A minibinder against a methionyl-tRNA formyltransferase-like protein

An exposed strand edge needs a partner for its backbone, hydrophobic side chains need cover, and nearby arginines need polar company. This site, on a methionyl-tRNA formyltransferase-like protein from Gammaproteobacteria, asked a 65-residue binder for all three at once. All structures and binding effects here were computed rather than measured, and may be mistaken.

The target sequence: MHNFDSYLADSVSRISAEYFQLEVNGSDTVIFRERVYCYELYHQLRHCWPNETNWKICGEIDKRGHPVLRDSDESPDFLVHVPGEPANFAIVEVKPADFDRQKLIKDFRTIVKFMQPNHAGYERGICLIYGDKPRLIRNITNAVAQFVRDGHDASNLEIWHHPSVGARACHISIEGTKVVVTNNV

The starting binder: MKKTYRIVFDAEQFPDGDEPTEEADEVDELAQRLLSGAEISPDSDEFSFTEEELQALYDYSNGVR

Structure prediction before any mutation:
């Protein structure tokens, strides 16, 4: 699918503060609500989605039409496919920056499973992490290292980071058990 | 002159546990600023790096403890 990276990166930049994190009344504490973020991201993706393509973006509410999703314990946050055809482009799993390590690793396993040719054969697998938290890079690095040391193949796994309201999402690279951040300054 | 930084994070450099070290927390904060810095105004102090901060990221990436 042409320009998908731009659609995803631009769509997250349009998510306003009330969908990104929830302020707790009477407190300085904020709460990440993954479902709220995903619902608004779906809206933004649908809003900018090209009309001339057979590729469809499917969120949580569209899962009934997909044979694998209907009968599966896994419920990916987003899929990009051509309905009624064996054309599976992308799976996207979303987590807030305060994620639990084991739940992030479960998402990694789901993504890699859906990418296998003998399963759904998705061409791209993206783990989108949104928000900011102290030690975020350490937490991602430890999850990746554990996933690979458990015997899983992360070579086709993509990690995207959406750091703050209004920002575009950026890539975090995986090299073996290591995480690589690249920037121009 | 623009410079490209490639910072490598290895789990072997992080204690696997709940207790952070101050050095690792400082590098994590700098790495978060690095991820965010290209998307935010260069006039903001929060998203500008001193030479010492850039050197700390570089030393960490090359395995200096």
């Amino acid at each position: 699918m042409h320009n998908f990276d731009s659609y995803l990166a631009d769509s997250v930049s349009r998510i306003s503060a009330e969908y990104f994190q929830l302020e707790v009344n009477g407190s300085d504490t904020v709460i990440f609500r993954e479902r709220v973020y995903c619902y608004e991201l779906y809206h933004q993706l649908r809003h900018c989605w090209p009309n001339e393509t057979n590729w469809k973006i499917c969120g949580e509410i569209d899962k009934r039409g997909h044979p694998v999703l209907r009968d599966s314990d896994e419920s990916p946050d987003f899929l990009v496919h051509v309905p009624g055809e064996p054309a599976n482009f992308a799976i996207v799993e979303v987590k807030p920056a305060d994620f639990d390590r084991q739940k992030l690793i479960k998402d990694f396993r789901t993504i890699v499973k859906f990418m296998q040719p003998n399963h759904a054969g998705y061409e791209r697998g993206i783990c989108l992490i949104y928000g900011d938290k102290p030690r975020l890079i350490r937490n991602i690095t430890n999850a990746v290292a554990q996933f690979v040391r458990d015997g899983h193949d992360a070579s086709n796994l993509e990690i995207w980071h959406h750091p703050s309201v209004g920002a575009r999402a950026c890539h975090i690279s995986i090299e073996g058990t290591k995480v690589v951040v690249t920037n121009n300054v | 002159m623009k410079k490209t930084y490639r910072i490598v994070f290895d789990a072997e450099q992080f204690p696997d546990g709940d207790e952070p070290t101050e050095e690792a927390d400082e590098v994590d904060e700098l790495a978060q600023r690095l991820l965010s810095g290209a998307e935010i105004s260069p006039d903001s102090d929060e998203f500008s790096f001193t030479e010492e901060e850039l050197q700390a990221l570089y030393d960490y990436s090359n395995g200096v403890r």

At the start, the binder's first strand paired with the target's strand at Val179 and Val181. Its first helix lay against target Ile137 and Ile172, while acidic binder residues met target Arg101, Arg135 and Arg138. Each design below mutated the parent, meaning the best binder so far, and was compared with it.

The first design was A11W/Q32V/L54F. Binder Ala11 grazed target Thr141, Asn142, Ala145 and Arg149, Gln32 hydrogen-bonded to target Asp132, and Leu54 rested on target Val185. The combination was predicted to impair binding and gave no reliable pose. Crowding by the aromatic rings or loss of the glutamine's hydrogen bond could have been responsible.

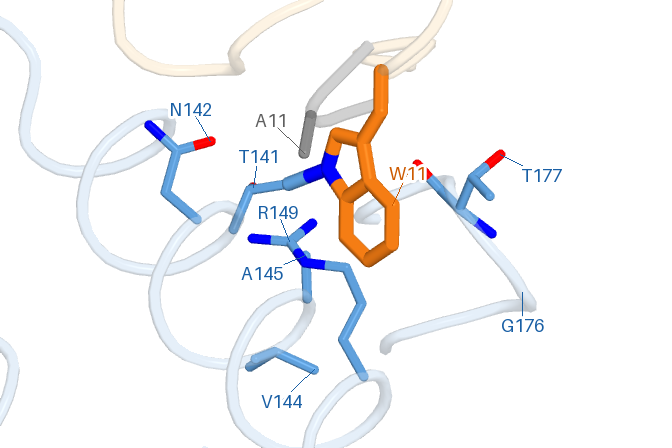
A11W near target Thr141, Asn142, Ala145 and Arg149, with the old side chain in gray, the new one in orange and target residues in blue. In every panel, a dashed line is a polar contact in that particular model; the text counts only contacts that most of the models share.

V8A/D10S shortened binder Val8, which lay against target Lys178 and Val180, and neutralized Asp10, which formed a salt bridge with that lysine. The prediction was essentially unchanged, and the parent stayed. With the pose uncertain, this only hinted that those side-chain contacts contributed little.

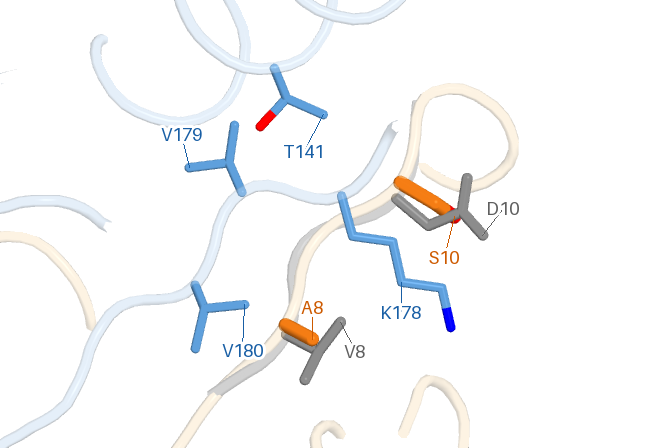
V8A/D10S beside target Thr141, Lys178, Val179 and Val180.

In D18E/Q32R/D45S, only Gln32 had a steady contact beforehand, its hydrogen bond to target Asp132. This design came out ahead in the prediction and became the parent. Arg32 formed a salt bridge with Asp132, hydrogen-bonded to the backbone of target Lys133 and lay along target Leu136 and Ile137. Arginine plausibly suited a spot with an acid beside a hydrophobic surface, having both a charged tip and a long aliphatic stem. Glu18 made a backbone hydrogen bond to target Arg138, while Ser45 stayed clear. Binder Asp28 also gained hydrogen bonds to the target backbone from Arg135 to Ile137, although binder Glu12 lost its salt bridge to target Arg149. No single mutation could be credited.

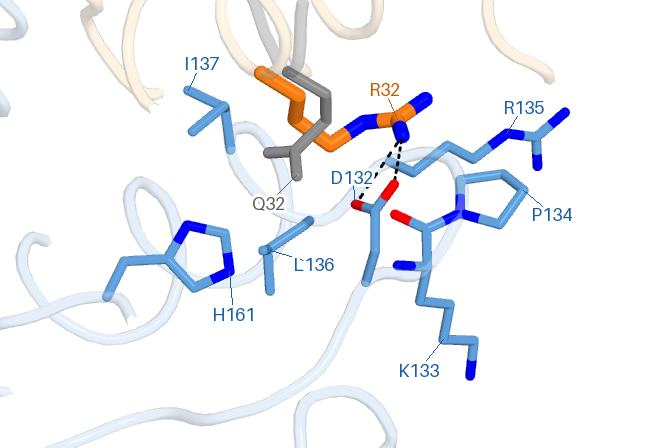
Q32R among target Asp132, Lys133, Leu136 and Ile137.

D10G/A24E removed the binder aspartate paired with target Lys178 and replaced a helical alanine that had no steady contact. The calculation strongly favored it, and both mutations were carried forward. Gly10 only brushed target Thr141 and Lys178, and Glu24 was at first just within reach of target Arg138. Further along the binder loop, Phe14 gained contact with target Ile137, and Asp16 with target Asn142. Glycine may have let the loop settle in a way that serine had not, while the glutamate added complementary charge, but their effects were not separated.

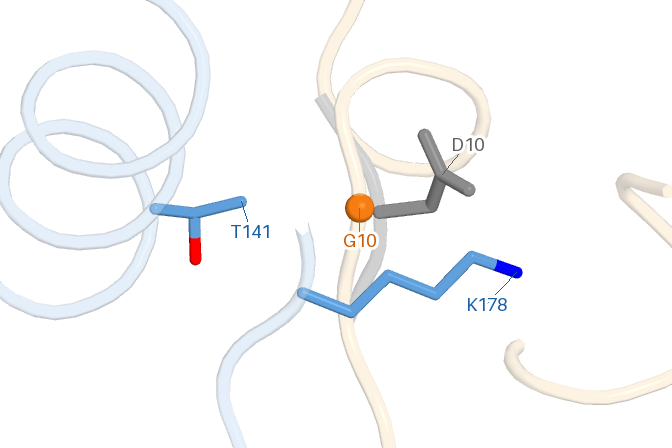
D10G next to target Thr141 and Lys178.

Next came L35A/F49I. Binder Leu35 sat against target His161, Ile172 and Val181, whereas Phe49 had no steady partner. The pair was predicted to improve binding and became the parent. Ala35 kept only the Ile172 contact and Ile49 remained off the interface, but binder Lys3 and Tyr5 made new backbone hydrogen bonds to target Asn183. A smaller residue at 35 may have let the binder seat differently, though Ile49 could also have acted through the fold.

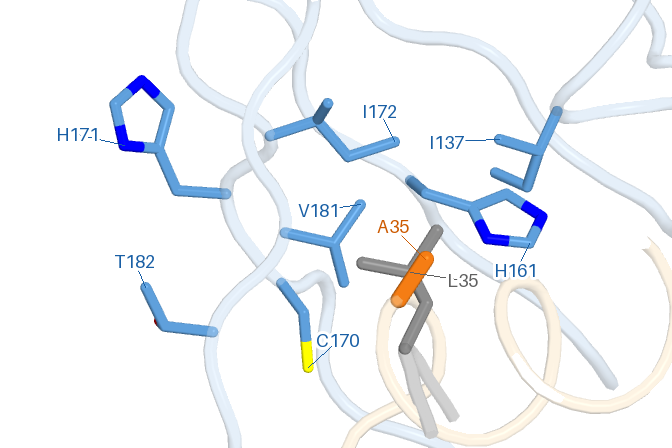
L35A facing target His161, Ile172 and Val181.

E26L/E46A replaced two binder glutamates, neither in steady contact with the target. It came out far behind in the prediction. The new residues made no steady contact either; binder Arg6 lost target Thr182 and Asp28 regained target Ile137. Those shifts did not explain so large an effect, which might have involved the fold or the loss of negative charge.

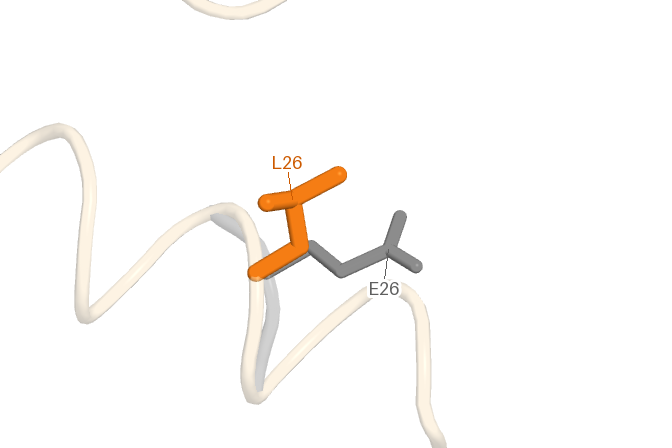
E26L, with no target residue close enough to be drawn.

Y5R/E19H changed binder Tyr5, which met target Asn183 through both backbone and side chain, and Glu19, which formed a salt bridge with target Arg135. The calculation had no real preference, so the parent was retained. Arg5 preserved the backbone hydrogen bonds without the ring's packing, and His19 scarcely reached Arg135. Position 5 apparently mattered mainly for its backbone, and other binder acids may have sufficed for Arg135.

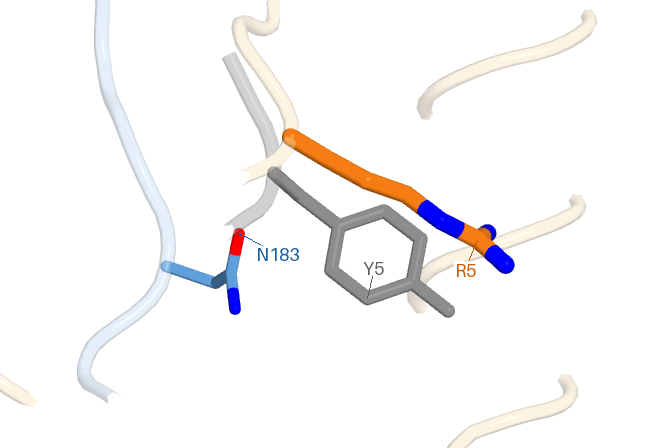
Y5R alongside target Asn183.

In S36A/E51R/A56L, binder Ser36 touched target Pro163, and the other two positions lay off the interface. Predicted binding stayed about level, and the mutations were not kept. Ala36 still touched the proline, suggesting that the hydroxyl was dispensable, while Arg51 and Leu56 found no steady partners.

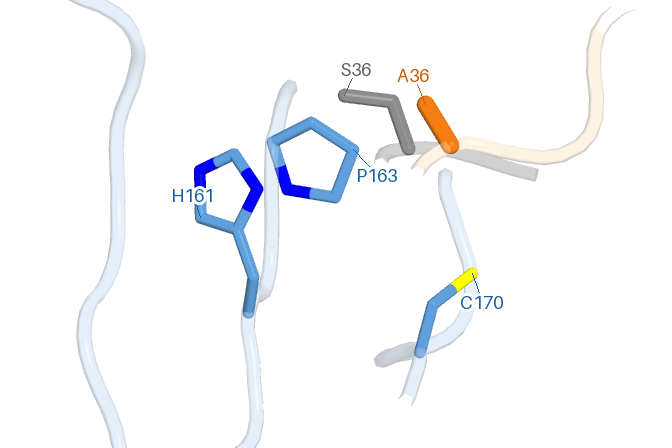
S36A near target His161, Pro163 and Cys170.

A35Y/S36V enlarged the binder residues resting on target Ile172 and Pro163, respectively. It was heavily disfavored by the calculation. Tyr35 spread across target Ile137, His161, Cys170, Ile172 and Val181 and hydrogen-bonded to His161, and Val36 added contact with Cys170. However, binder Ala31 lost target Ile137, and Arg32 lost its packing against target Lys133 and Leu136. The added bulk probably propped the helix away from its earlier seat, so that richer local contacts came at the neighbors' expense.

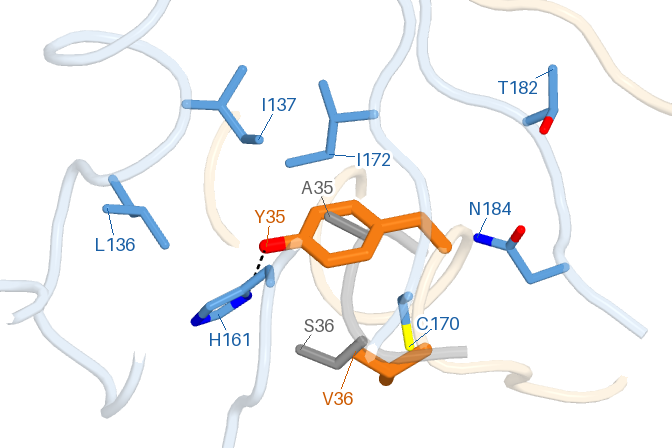
A35Y/S36V against target Ile137, His161, Cys170 and Ile172.

D16H/D25I took away two binder acids: Asp16, which paired with target Arg101 and touched Asn142, and Asp25, which paired with target Arg135. The design was predicted to impair binding severely, and no dependable pose emerged. Neither replacement could offer an arginine a negative charge, which was the likeliest explanation.

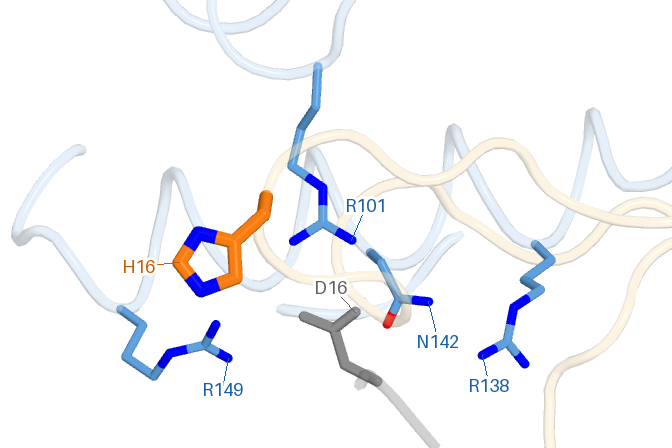
D16H laid onto the parent's pose, near target Arg101, Arg138, Asn142 and Arg149.

D25Q/A31V/R32M altered the binder's first helix, where Asp25 paired with target Arg135, Ala31 touched target Ile137, and Arg32 paired with target Asp132 while covering Lys133, Leu136 and Ile137. The prediction put it far behind the parent. Gln25 had no steady contact, Val31 stayed on Ile137, and Met32 lay against target Asp132, Leu136 and His161 without a salt bridge. Binder Glu24 also lost the salt bridge it had by then formed with target Arg138. Packing apparently could not replace these charge pairs, though the larger valine may have contributed.

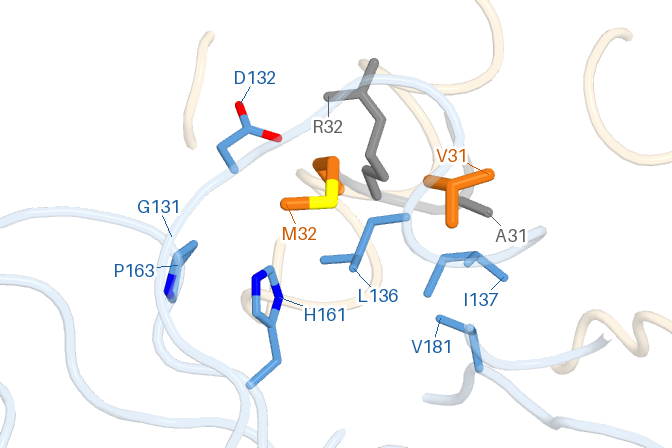
A31V/R32M beside target Asp132, Leu136, Ile137 and His161.

D28N/L34R changed binder Asp28, which hydrogen-bonded to the target backbone from Arg135 through Arg138, and Leu34, which covered target Val181 and Asn183. The calculation strongly disfavored the pair and could not place the binder with confidence. That stretch of backbone begins a target helix, where free NH groups generally suit a carboxylate better than a neutral amide. Arginine at 34 would also have put charge against a valine. Either change could have been costly.

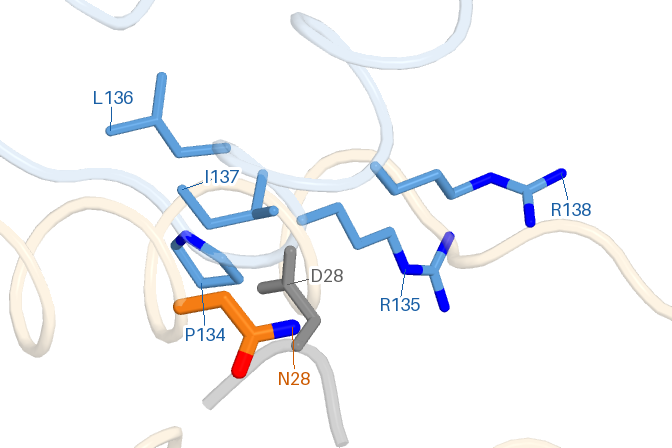
D28N laid onto the parent's pose, by the target segment from Pro134 to Arg138.

D16R/L34V reversed the charge of the binder residue paired with target Arg101 and shortened the leucine on target Val181 and Asn183. A large loss of binding was predicted. Arg16 sat close to Arg101, like charge against like, and Val34 reached only Val181. Repulsion was a likely cause, in keeping with the earlier histidine design, although the reduced packing may have added to it.

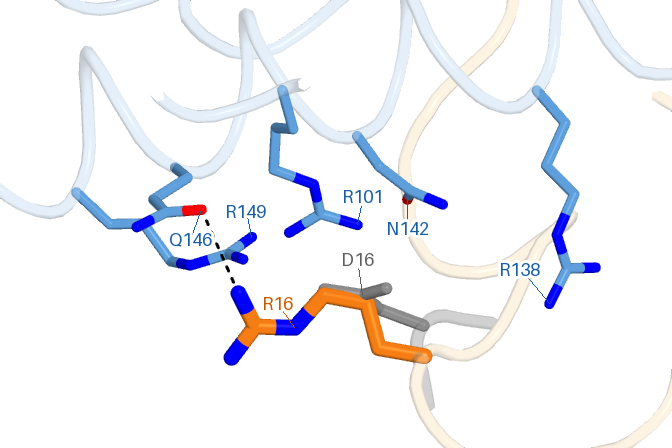
D16R near target Arg101, Arg138 and Asn142.

In E18S/L34F/A35F, the old binder residues were Glu18, with its backbone hydrogen bond to target Arg138, Leu34 on target Val181 and Asn183, and Ala35 on target Ile172. This design fell far behind in the prediction, with no trustworthy pose. Adjacent phenylalanines may have overfilled the space, as Tyr35 seemed to, and the serine removed another acid from the loop.

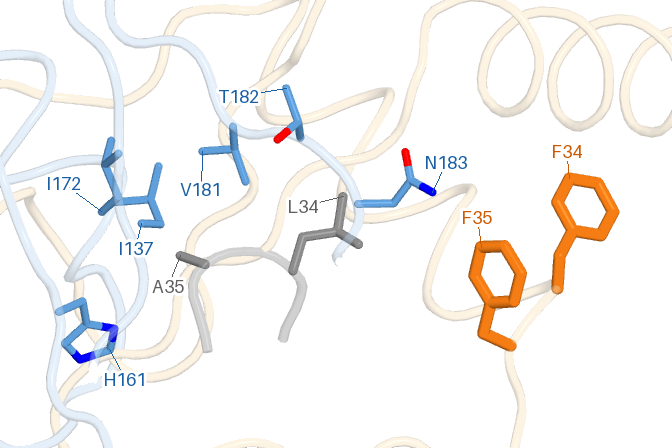
L34F/A35F laid onto the parent's pose, facing target His161, Ile172, Val181 and Asn183.

K2F/G10W put aromatic rings in place of binder Lys2, which lay on target Val185, and Gly10, which skimmed target Thr141 and Lys178. It was sharply disfavored by the calculation. Phe2 made no steady contact. Trp10 leaned on Lys178, but binder Phe14 lost target Ile137 and Asp16 lost target Asn142, the very contacts that had arrived with D10G/A24E. This supported the idea that the loop settled best with glycine at 10, without isolating it.

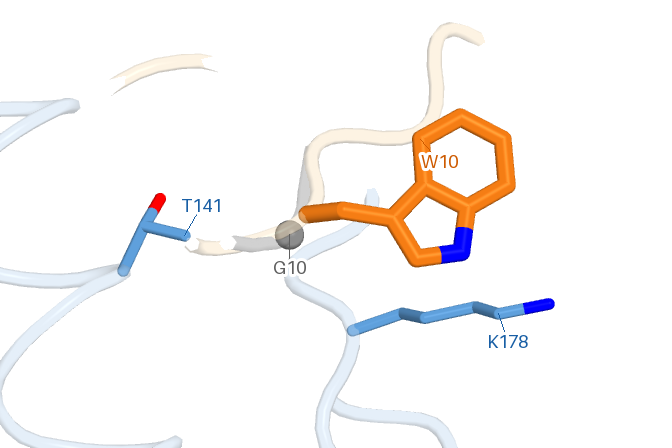
G10W next to target Thr141 and Lys178.

K2Q/F14Y again changed the lysine on target Val185, along with binder Phe14, which nestled against target Ile137, Arg138 and Thr141 and made a backbone hydrogen bond to Asn142. The pair was predicted to impair binding greatly. Gln2 only grazed the target's last residues. Tyr14 kept the other contacts but lost Ile137, and binder Asp16 slipped off target Asn142. The hydroxyl may have been poorly accommodated near the isoleucine.

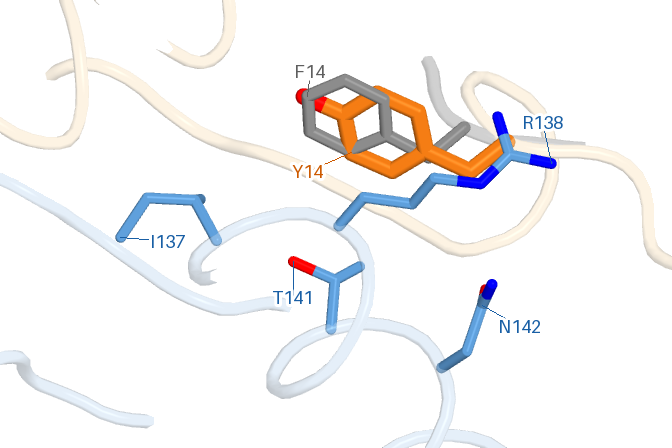
F14Y, from K2Q/F14Y, among target Ile137, Arg138, Thr141 and Asn142.

F14Y/G37S combined the same mutation with a change at binder Gly37, whose backbone hydrogen-bonded to target Asn184. It came out far behind in the prediction, and its pose was unreliable. Serine may have strained the loop leaving the helix. Still, tyrosine at 14 had now fared poorly with two different partners, which made it the common suspect.

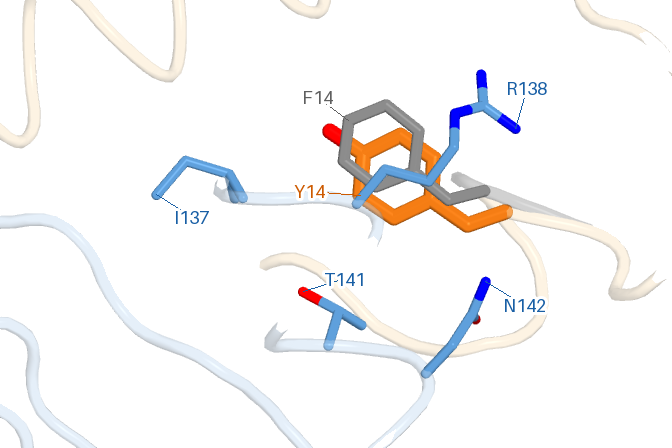
F14Y, from F14Y/G37S, near target Ile137, Arg138, Thr141 and Asn142.

The best design overall was therefore the one reached with L35A/F49I, carrying D10G/D18E/A24E/Q32R/L35A/D45S/F49I. It came out far ahead of the start in the prediction, with a confidently modelled interface.

Its sequence: MKKTYRIVFGAEQFPDGEEPTEEEDEVDELARRLASGAEISPDSSEFSITEEELQALYDYSNGVR

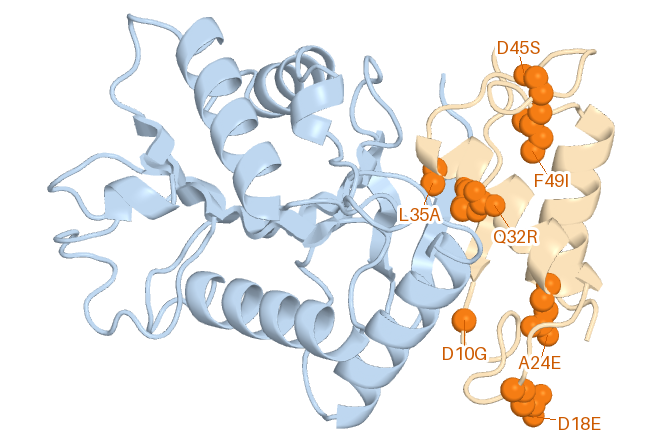
The whole final complex, with the target in pale blue, the binder in pale orange and side chains that differ from the start as orange spheres.

Taken together, the predictions favored a binder that paired its backbone, at Tyr5, Ile7 and Phe9, with target Asn183, Val181 and Val179. Around target Ile137, Ile172 and Val181, they favored closely fitted hydrophobic side chains: phenylalanine at binder positions 9 and 14, leucine at 34, and alanine at 31 and 35. They favored acids toward the target's arginines, with binder Asp16 for Arg101, Glu24 for Arg138, Asp25 for Arg135 and Asp28 for the backbone at the helix start, along with binder Arg32 for target Asp132. Glycine was preferred at binder position 10, while the side chains at 5 and 19 looked replaceable.

The calculation disfavored designs with aromatic bulk at binder positions 10 or 35, tyrosine at 14, positive charge facing target Arg101, or neutral replacements for Asp16, Asp25 or Asp28. Because mutations always came in groups, each of these preferences remained an inference.